# Substitutions in a nanobody against DprA

The target is the DprA winged helix domain-containing protein from Rhizobiaceae.

Target sequence: MDRFAETEIALLERLRSLKASPDMSINLLDIHAPLDAAGFSTDEVTAVLNALEQDKIAAFIPGRRLLILKELPEA

Starting nanobody (numbered sequentially, not by an antibody scheme): QVQLQESGGGLVQAGGSLRLSCKASGIISNILLTTWYRQAPGKERELVALIDDEGDTMTVDSVKGRFTISRDNVQNTVYLEMNNLKPEDTAVYYCNAELYDGRTHYWGQGTQVTVSS

Folding the sequences together gives this model.
């Protein structure tokens, strides 16, 4: 499994633990800090977050927050 | 509790303009984000624009340059100014207010925007 895929699994698990659902916004620190502690750098996590935004599953919004637009994909 | 009241929708020719309003009442000091979504028949609801409690805004690429979001803090009203409207902009437009917990939110009833060619 490549590093992007490992990071994606970890990110989706973190989002599910936060009970992320459509129309919810999440402080990016609540995403990055636990994943960094688990060994996933900010750059690695941001790459996966950018993919979620490109797929319109989430959007970066002001205040260092992520807005969830759609149900999360299965890992 | 927050109540949202939308207005300003209607029928307009392509190239025309409309301004939507989303008036908030109730306990409004806890609102973090006010967001405009839209939903056309047979399509998924999509994000259009938003404004946060500090006045920072975001507008999606498909309407950037044509739509502007703003807020009047005296009237507790968020506006979506829509210019150069296209038939593709036809939808029911909804406003949403999300509280600081990032989870509690309230919806307006929606206002219909119809753009004829």
């Amino acid at each position: 499994m490549d590093r992007f895929a490992e990071t994606e699994i970890a990110l989706l698990e973190r989002l599910r633990s936060l009970k992320a659902s459509p129309d919810m916004s999440i402080n990016l620190l609540d995403i990055h800090a636990p994943l960094d502690a688990a060994g996933f750098s900010t750059d690695e996590v941001t790459a996966v977050l950018n993919a979620l935004e490109q797929d319109k599953i989430a959007a970066f919004i002001p205040g260092r927050r992520l807005l969830i637009l759609k149900e999360l994909p299965e890992a | 509790q927050v109540q949202l009241q939308e207005s300003g929708g209607g029928l307009v020719q392509a190239g025309g303009s409309l301004r939507l309003s989303c008036k908030a009442s109730g306990i409004i000091s806890n609102i973090l984000l006010t967001t405009w979504y839209r939903q056309a028949p047979g399509k998924e609801r999509e994000l259009v624009a938003l404004i946060d409690d500090e006045g920072d805004t975001m507008t999606v690429d498909s309407v950037k340059g044509r739509f502007t979001i703003s807020r009047d803090n005296v009237q507790n009203t968020v506006y979506l100014e829509m210019n150069n409207l296209k038939p593709e902009d036809t939808a029911v437009y909804y406003c949403n207010a999300e509280l600081y917990d990032g989870r509690t939110h309230y919806w307006g009833q929606g206002t219909q925007v119809t753009v004829s060619s």

Every structure and binding outcome here is predicted in silico rather than measured.

## 1. Asp56Gln

What happens when Asp56 in the binder's CDR2 becomes an amide?

Result: The mutant ranks far lower than the parent, here the starting design. Asp56 rests against target Pro62, whereas the mutant cannot be placed reliably. The lost charge may matter, though contact with an uncharged proline does not explain why.

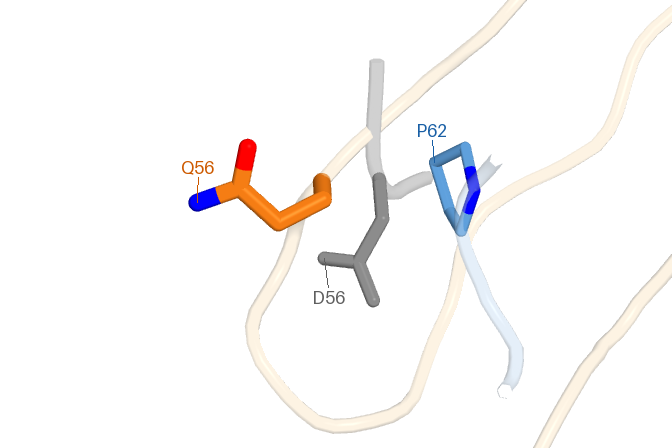
Asp56Gln near target Pro62, with the old side chain gray, the new one orange and target residues blue. Only one of the repeated predictions is pictured each time, with dashes for its possible hydrogen bonds; the text follows the consensus of the predictions, so the two can differ.

## 2. Asp52Trp/Thr57Val

How do two hydrophobic substitutions in CDR2 fare?

Result: Together they are predicted to be strongly deleterious. In the parent, Asp52 grazes target Pro62 and Gly63, and Thr57 grazes Pro62. The mutant has no dependable binding mode, and neither substitution can be blamed separately.

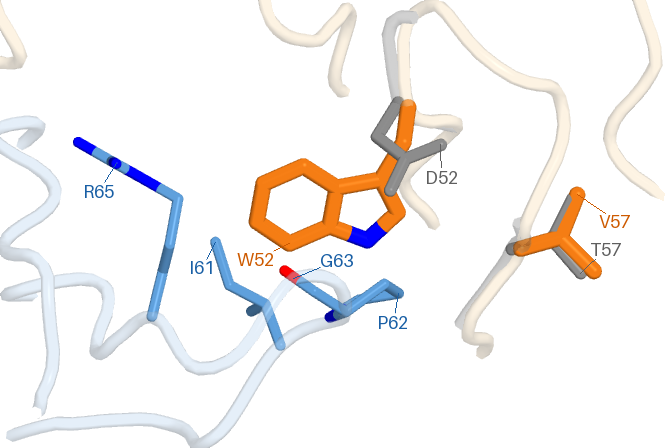
Asp52Trp/Thr57Val laid onto the parent's pose, with target Ile61, Pro62, Gly63 and Arg65.

## 3. Leu32Phe

Does an aromatic ring suit this CDR1 position?

Result: The mutant ranks lower. Leu32 lies against target Arg65, and with phenylalanine the binding mode becomes uncertain. The rigid ring may fit the arginine less well than leucine does.

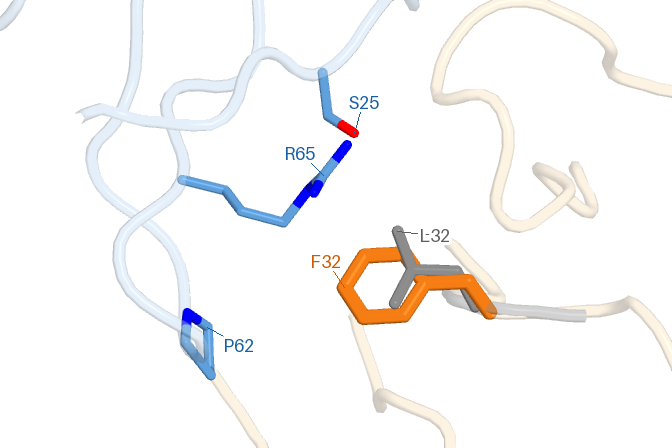
Leu32Phe with target Ser25, Pro62 and Arg65.

## 4. Glu98Gln

What does neutralizing Glu98 in CDR3 do?

Result: The substitution is predicted to be beneficial, and the mutant becomes the parent. Glu98 sits against target Ser25, hydrogen-bonding to its side chain and backbone. Gln98 keeps the side-chain bond, but its backbone partner is target Asp23. An amide can donate to a backbone carbonyl and brings no negative charge near Asp23, which may explain the gain.

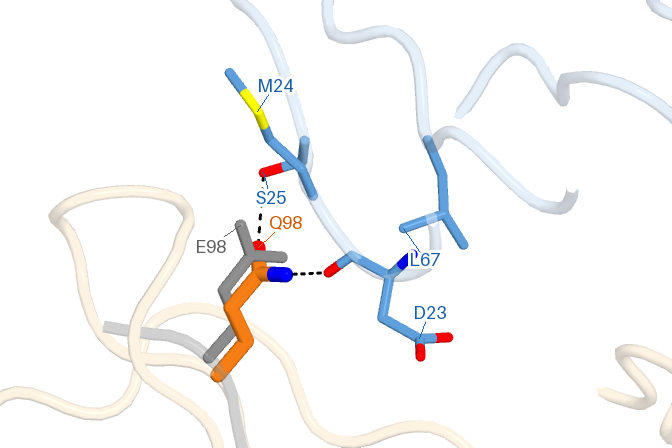
Glu98Gln with target Asp23, Met24, Ser25 and Leu67.

## 5. Asp56Tyr

What is the effect of tyrosine at CDR2 position 56?

Result: It is predicted to be very harmful. The parent's contact with target Pro62 gives way to an unresolved binding mode. Aromatic rings often stack well on proline, but tyrosine, like glutamine, removes the negative charge.

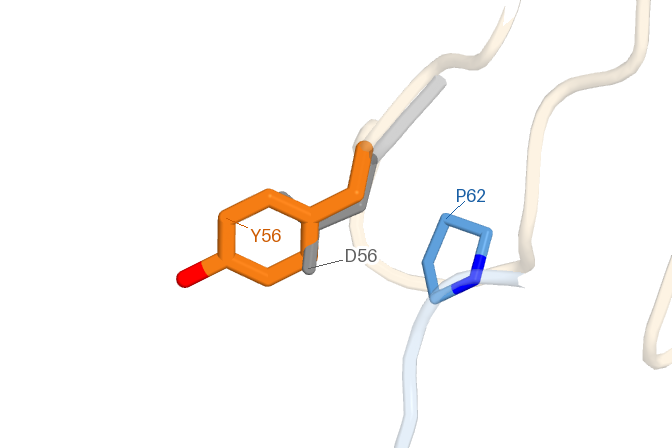
Asp56Tyr with target Pro62.

## 6. Asp56Glu

How does a longer acid fare at the same position?

Result: This substitution is predicted to be neutral, and the parent stays. Glu56 rests on target Pro62 as Asp56 does. Since the similarly sized glutamine ranks far lower, charge seems to matter more than length.

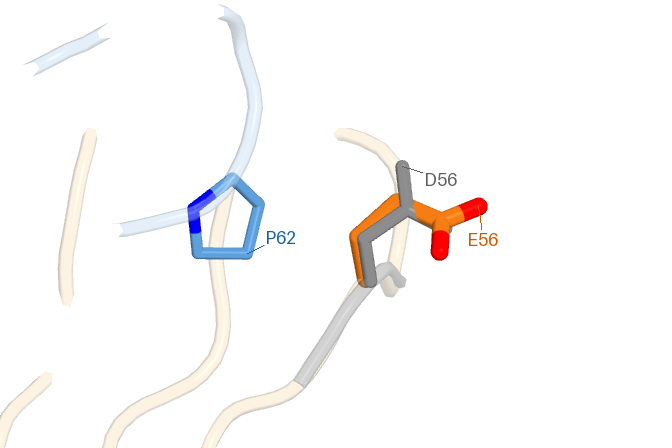
Asp56Glu with target Pro62.

## 7. Asn30Ser

Does shortening Asn30 in CDR1 matter?

Result: The mutant ranks about level with the parent and is not kept. Neither side chain makes lasting contact with the target, which fits the indifference.

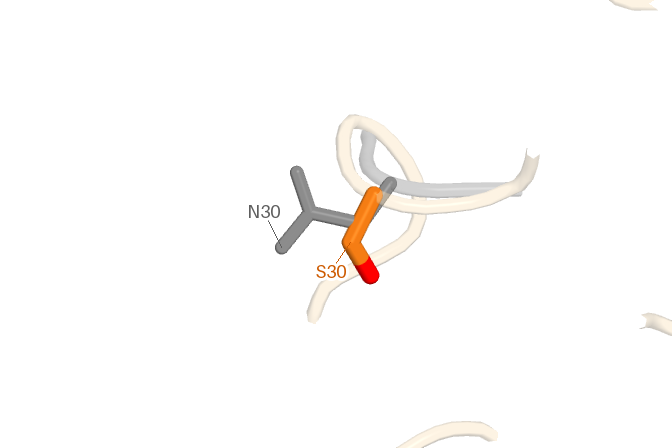
Asn30Ser, with no target residue close enough to draw.

## 8. Asp52Gln/Gln98Trp

What follows from an amide in CDR2 paired with tryptophan in CDR3?

Result: The mutant ranks far lower. In the parent, Asp52 skims target Pro62 and Gly63, while Gln98 hydrogen-bonds to target Ser25 and the Asp23 backbone. The mutant yields no trustworthy complex. Tryptophan probably cannot reproduce those bonds, but Gln52 may also contribute.

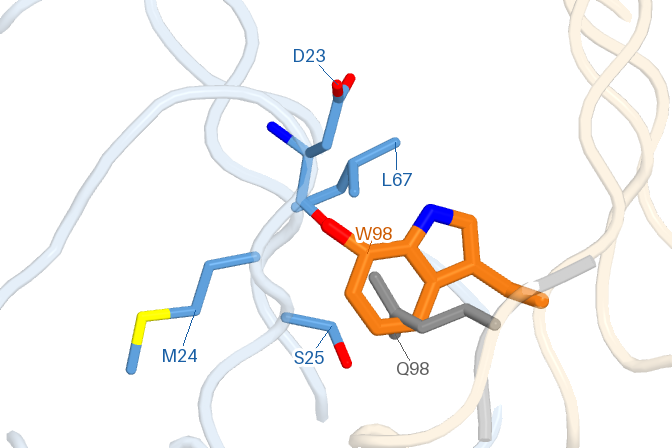
Gln98Trp with target Asp23, Met24, Ser25 and Leu67.

## 9. Asp52Asn/Asp56Glu

What if one CDR2 aspartate becomes an amide and another is lengthened?

Result: The pair is predicted to be helpful, giving a new parent. Asn52 brushes target Pro62 and Gly63 as Asp52 does, Glu56 stays on Pro62, and binder Met58 now settles against that proline too. Asp56Glu alone is neutral, so Asn52 probably makes the difference, by itself or with Glu56.

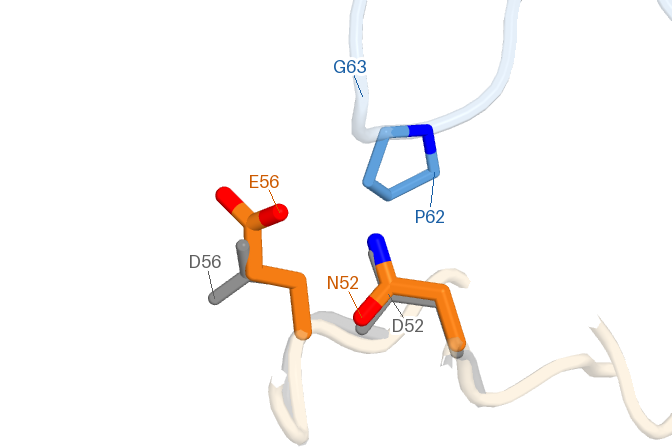
Asp52Asn/Asp56Glu with target Pro62 and Gly63.

## 10. Gly102Asp

How does an acid fare in place of this CDR3 glycine?

Result: It is predicted to be deleterious. Gly102 forms a backbone-to-backbone hydrogen bond with target Ser25. Asp102 instead makes a salt bridge with target Arg65, while approaching the like-charged target Asp30. Binder Gln98 switches its backbone partner from target Asp23 to Ser25, and binder Leu50 leaves target Pro62. The salt bridge and new packing by binder Tyr37 and Met58 apparently do not compensate.

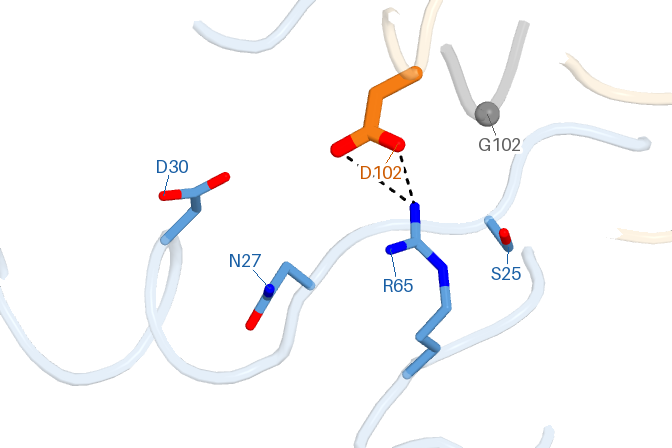
Gly102Asp with target Ser25, Asn27, Asp30 and Arg65.

## 11. Leu50Phe

What does a larger hydrophobic residue do at CDR2 position 50?

Result: The mutant ranks far below the parent. Leu50 nestles against target Ile61 and Pro62, but the phenylalanine mutant has no convincing placement. The ring may be too bulky for this patch.

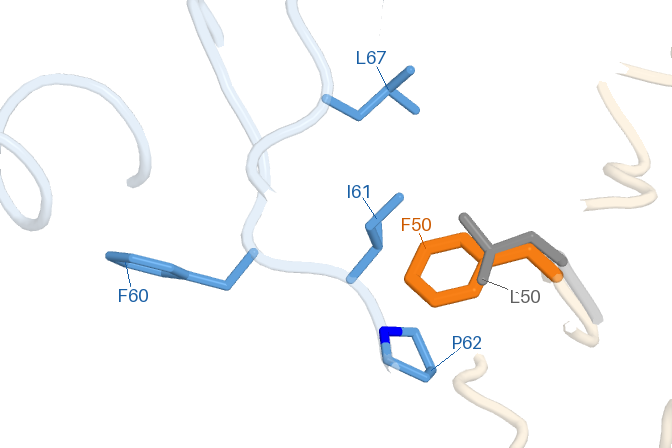
Leu50Phe with target Phe60, Ile61, Pro62 and Leu67.

## 12. Leu32Ile/Met58Leu

How do conservative swaps in CDR1 and CDR2 combine?

Result: They are predicted to be harmful. Ile32 still meets target Arg65, and Leu58 adds target Ile61 to the Pro62 contact of Met58. Binder Gln98 gains a bond to the target Ser25 backbone, and binder His105 leans on target Asp23. These contacts do not explain the drop, and either substitution could be responsible.

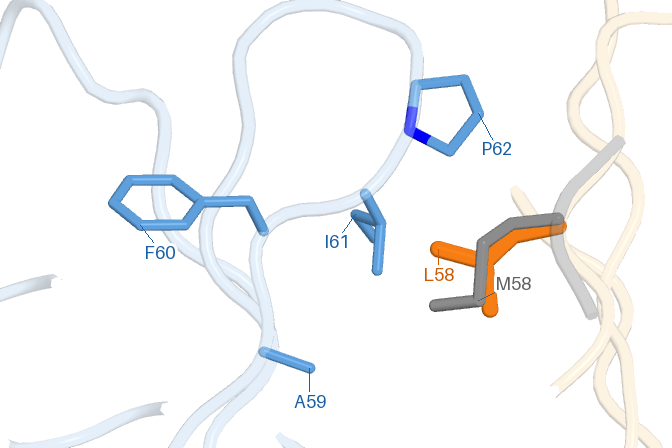
Met58Leu with target Ala59, Phe60, Ile61 and Pro62.

## 13. Thr57Ile

Does replacing a hydroxyl with hydrocarbon matter at CDR2 position 57?

Result: The change is predicted to be harmless but brings no gain, so the parent stands. Both residues only graze target Pro62. Tolerance of isoleucine hints that Trp52, rather than Val57, is the problem in mutant 2.

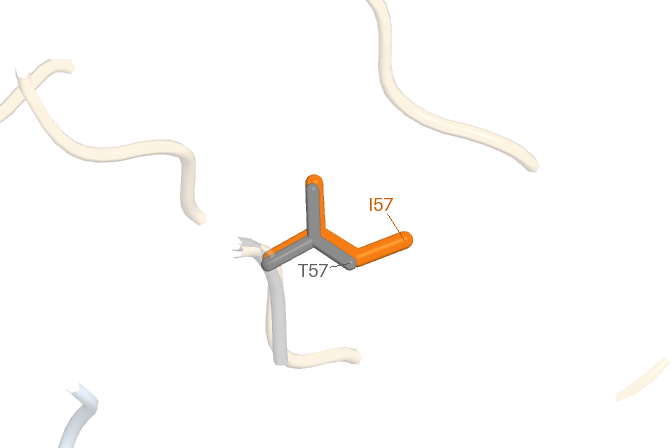
Thr57Ile, with no target residue close enough to draw.

## 14. Gly102Ser

What about a small, uncharged side chain at CDR3 position 102?

Result: This mutant ranks much lower. Ser102 hydrogen-bonds to target Arg65, but the glycine's backbone bond with target Ser25 is gone. Binder Gln98 again trades the target Asp23 backbone for that of Ser25, and presses against Met24 and Ser25. Serine and aspartate both lose the glycine's bond, suggesting that the loop needs glycine's small size or conformational freedom.

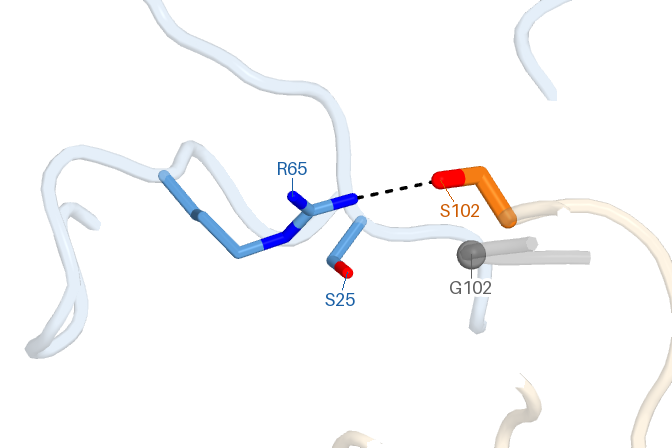
Gly102Ser with target Ser25 and Arg65.

## 15. His105Asn

What happens when an amide replaces the histidine ring in CDR3?

Result: The substitution is predicted to be strongly beneficial and is carried forward. His105 only skims target Pro22 and Asp23, whereas Asn105 sits against Asp23 and hydrogen-bonds to its backbone. This closer fit seems to outweigh the loss of the hydrogen bond from binder Tyr37 to Asp23.

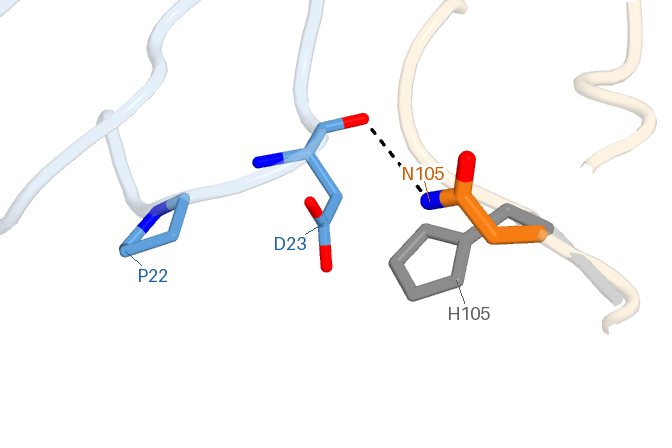
His105Asn with target Pro22 and Asp23.

## 16. Asn52Leu

How does a nonpolar residue of similar size fare at CDR2 position 52?

Result: It is predicted to be highly deleterious. Asn52 touches target Pro62 and Gly63 only lightly, yet with leucine no reliable complex emerges. Such slight contacts do not explain the drop; a short polar residue may help shape the binder's loop.

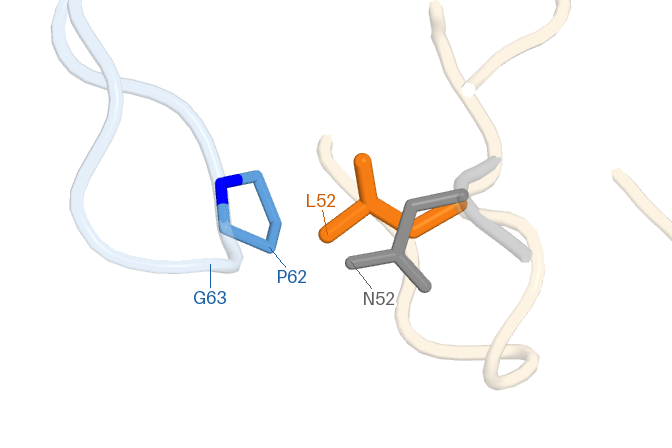
Asn52Leu laid onto the parent's pose, with target Pro62 and Gly63.

## 17. Leu33Val

What is the effect of trimming Leu33 in CDR1?

Result: The mutant ranks about the same, and the parent is retained. Leu33 reaches target Ile61, while the shorter valine makes no steady contact, so this interaction appears dispensable.

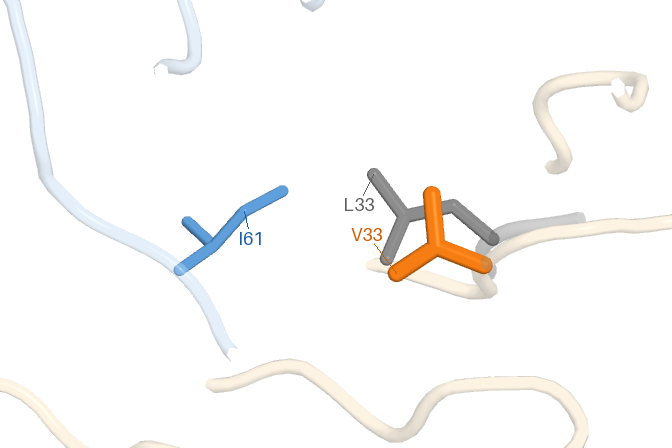
Leu33Val with target Ile61.

## The final design

The best design carries Asp52Asn/Asp56Glu/Glu98Gln/His105Asn. It ranks far higher than the start, and its interface is predicted with confidence.

Final sequence: QVQLQESGGGLVQAGGSLRLSCKASGIISNILLTTWYRQAPGKERELVALINDEGETMTVDSVKGRFTISRDNVQNTVYLEMNNLKPEDTAVYYCNAQLYDGRTNYWGQGTQVTVSS

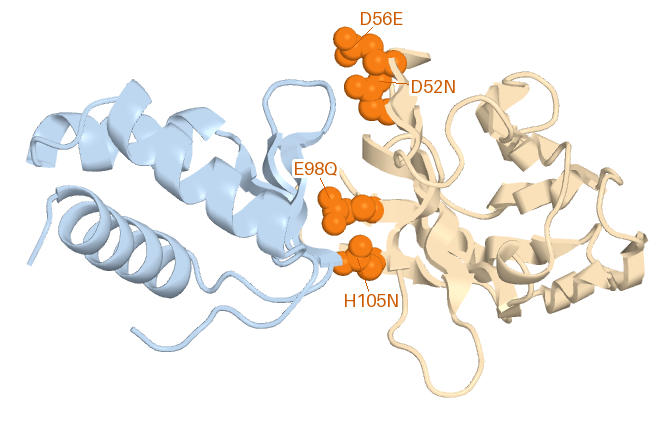
The final complex, with the target pale blue, the binder pale orange and side chains that differ from the start as orange spheres.

## What the target wants

Along the target strand from Asp23 to Ser25, the predictions favor neutral amides at binder positions 98 and 105, both hydrogen-bonding to the Asp23 backbone, and glycine at 102, pairing with the Ser25 backbone.

Around target Ile61 and Pro62, they favor leucine at binder position 50, asparagine at 52 and an acid at 56, with Met58 adding packing. Binder Leu32 covers target Arg65.

Untested binder residues complete the modelled interface. Glu44 and Arg45 form salt bridges with target Lys70 and Asp23, respectively. Leu47 lies against target Leu67 and Leu69, Trp107 against Asp23, and Arg103 contacts Met24 and the Leu18 backbone.

Binder positions 30, 33 and 57 tolerate the substitutions tried. The predictions disfavor phenylalanine at 32 or 50, leucine and probably tryptophan at 52, uncharged residues at 56, and side chains at 102, even when they gain a bond to target Arg65.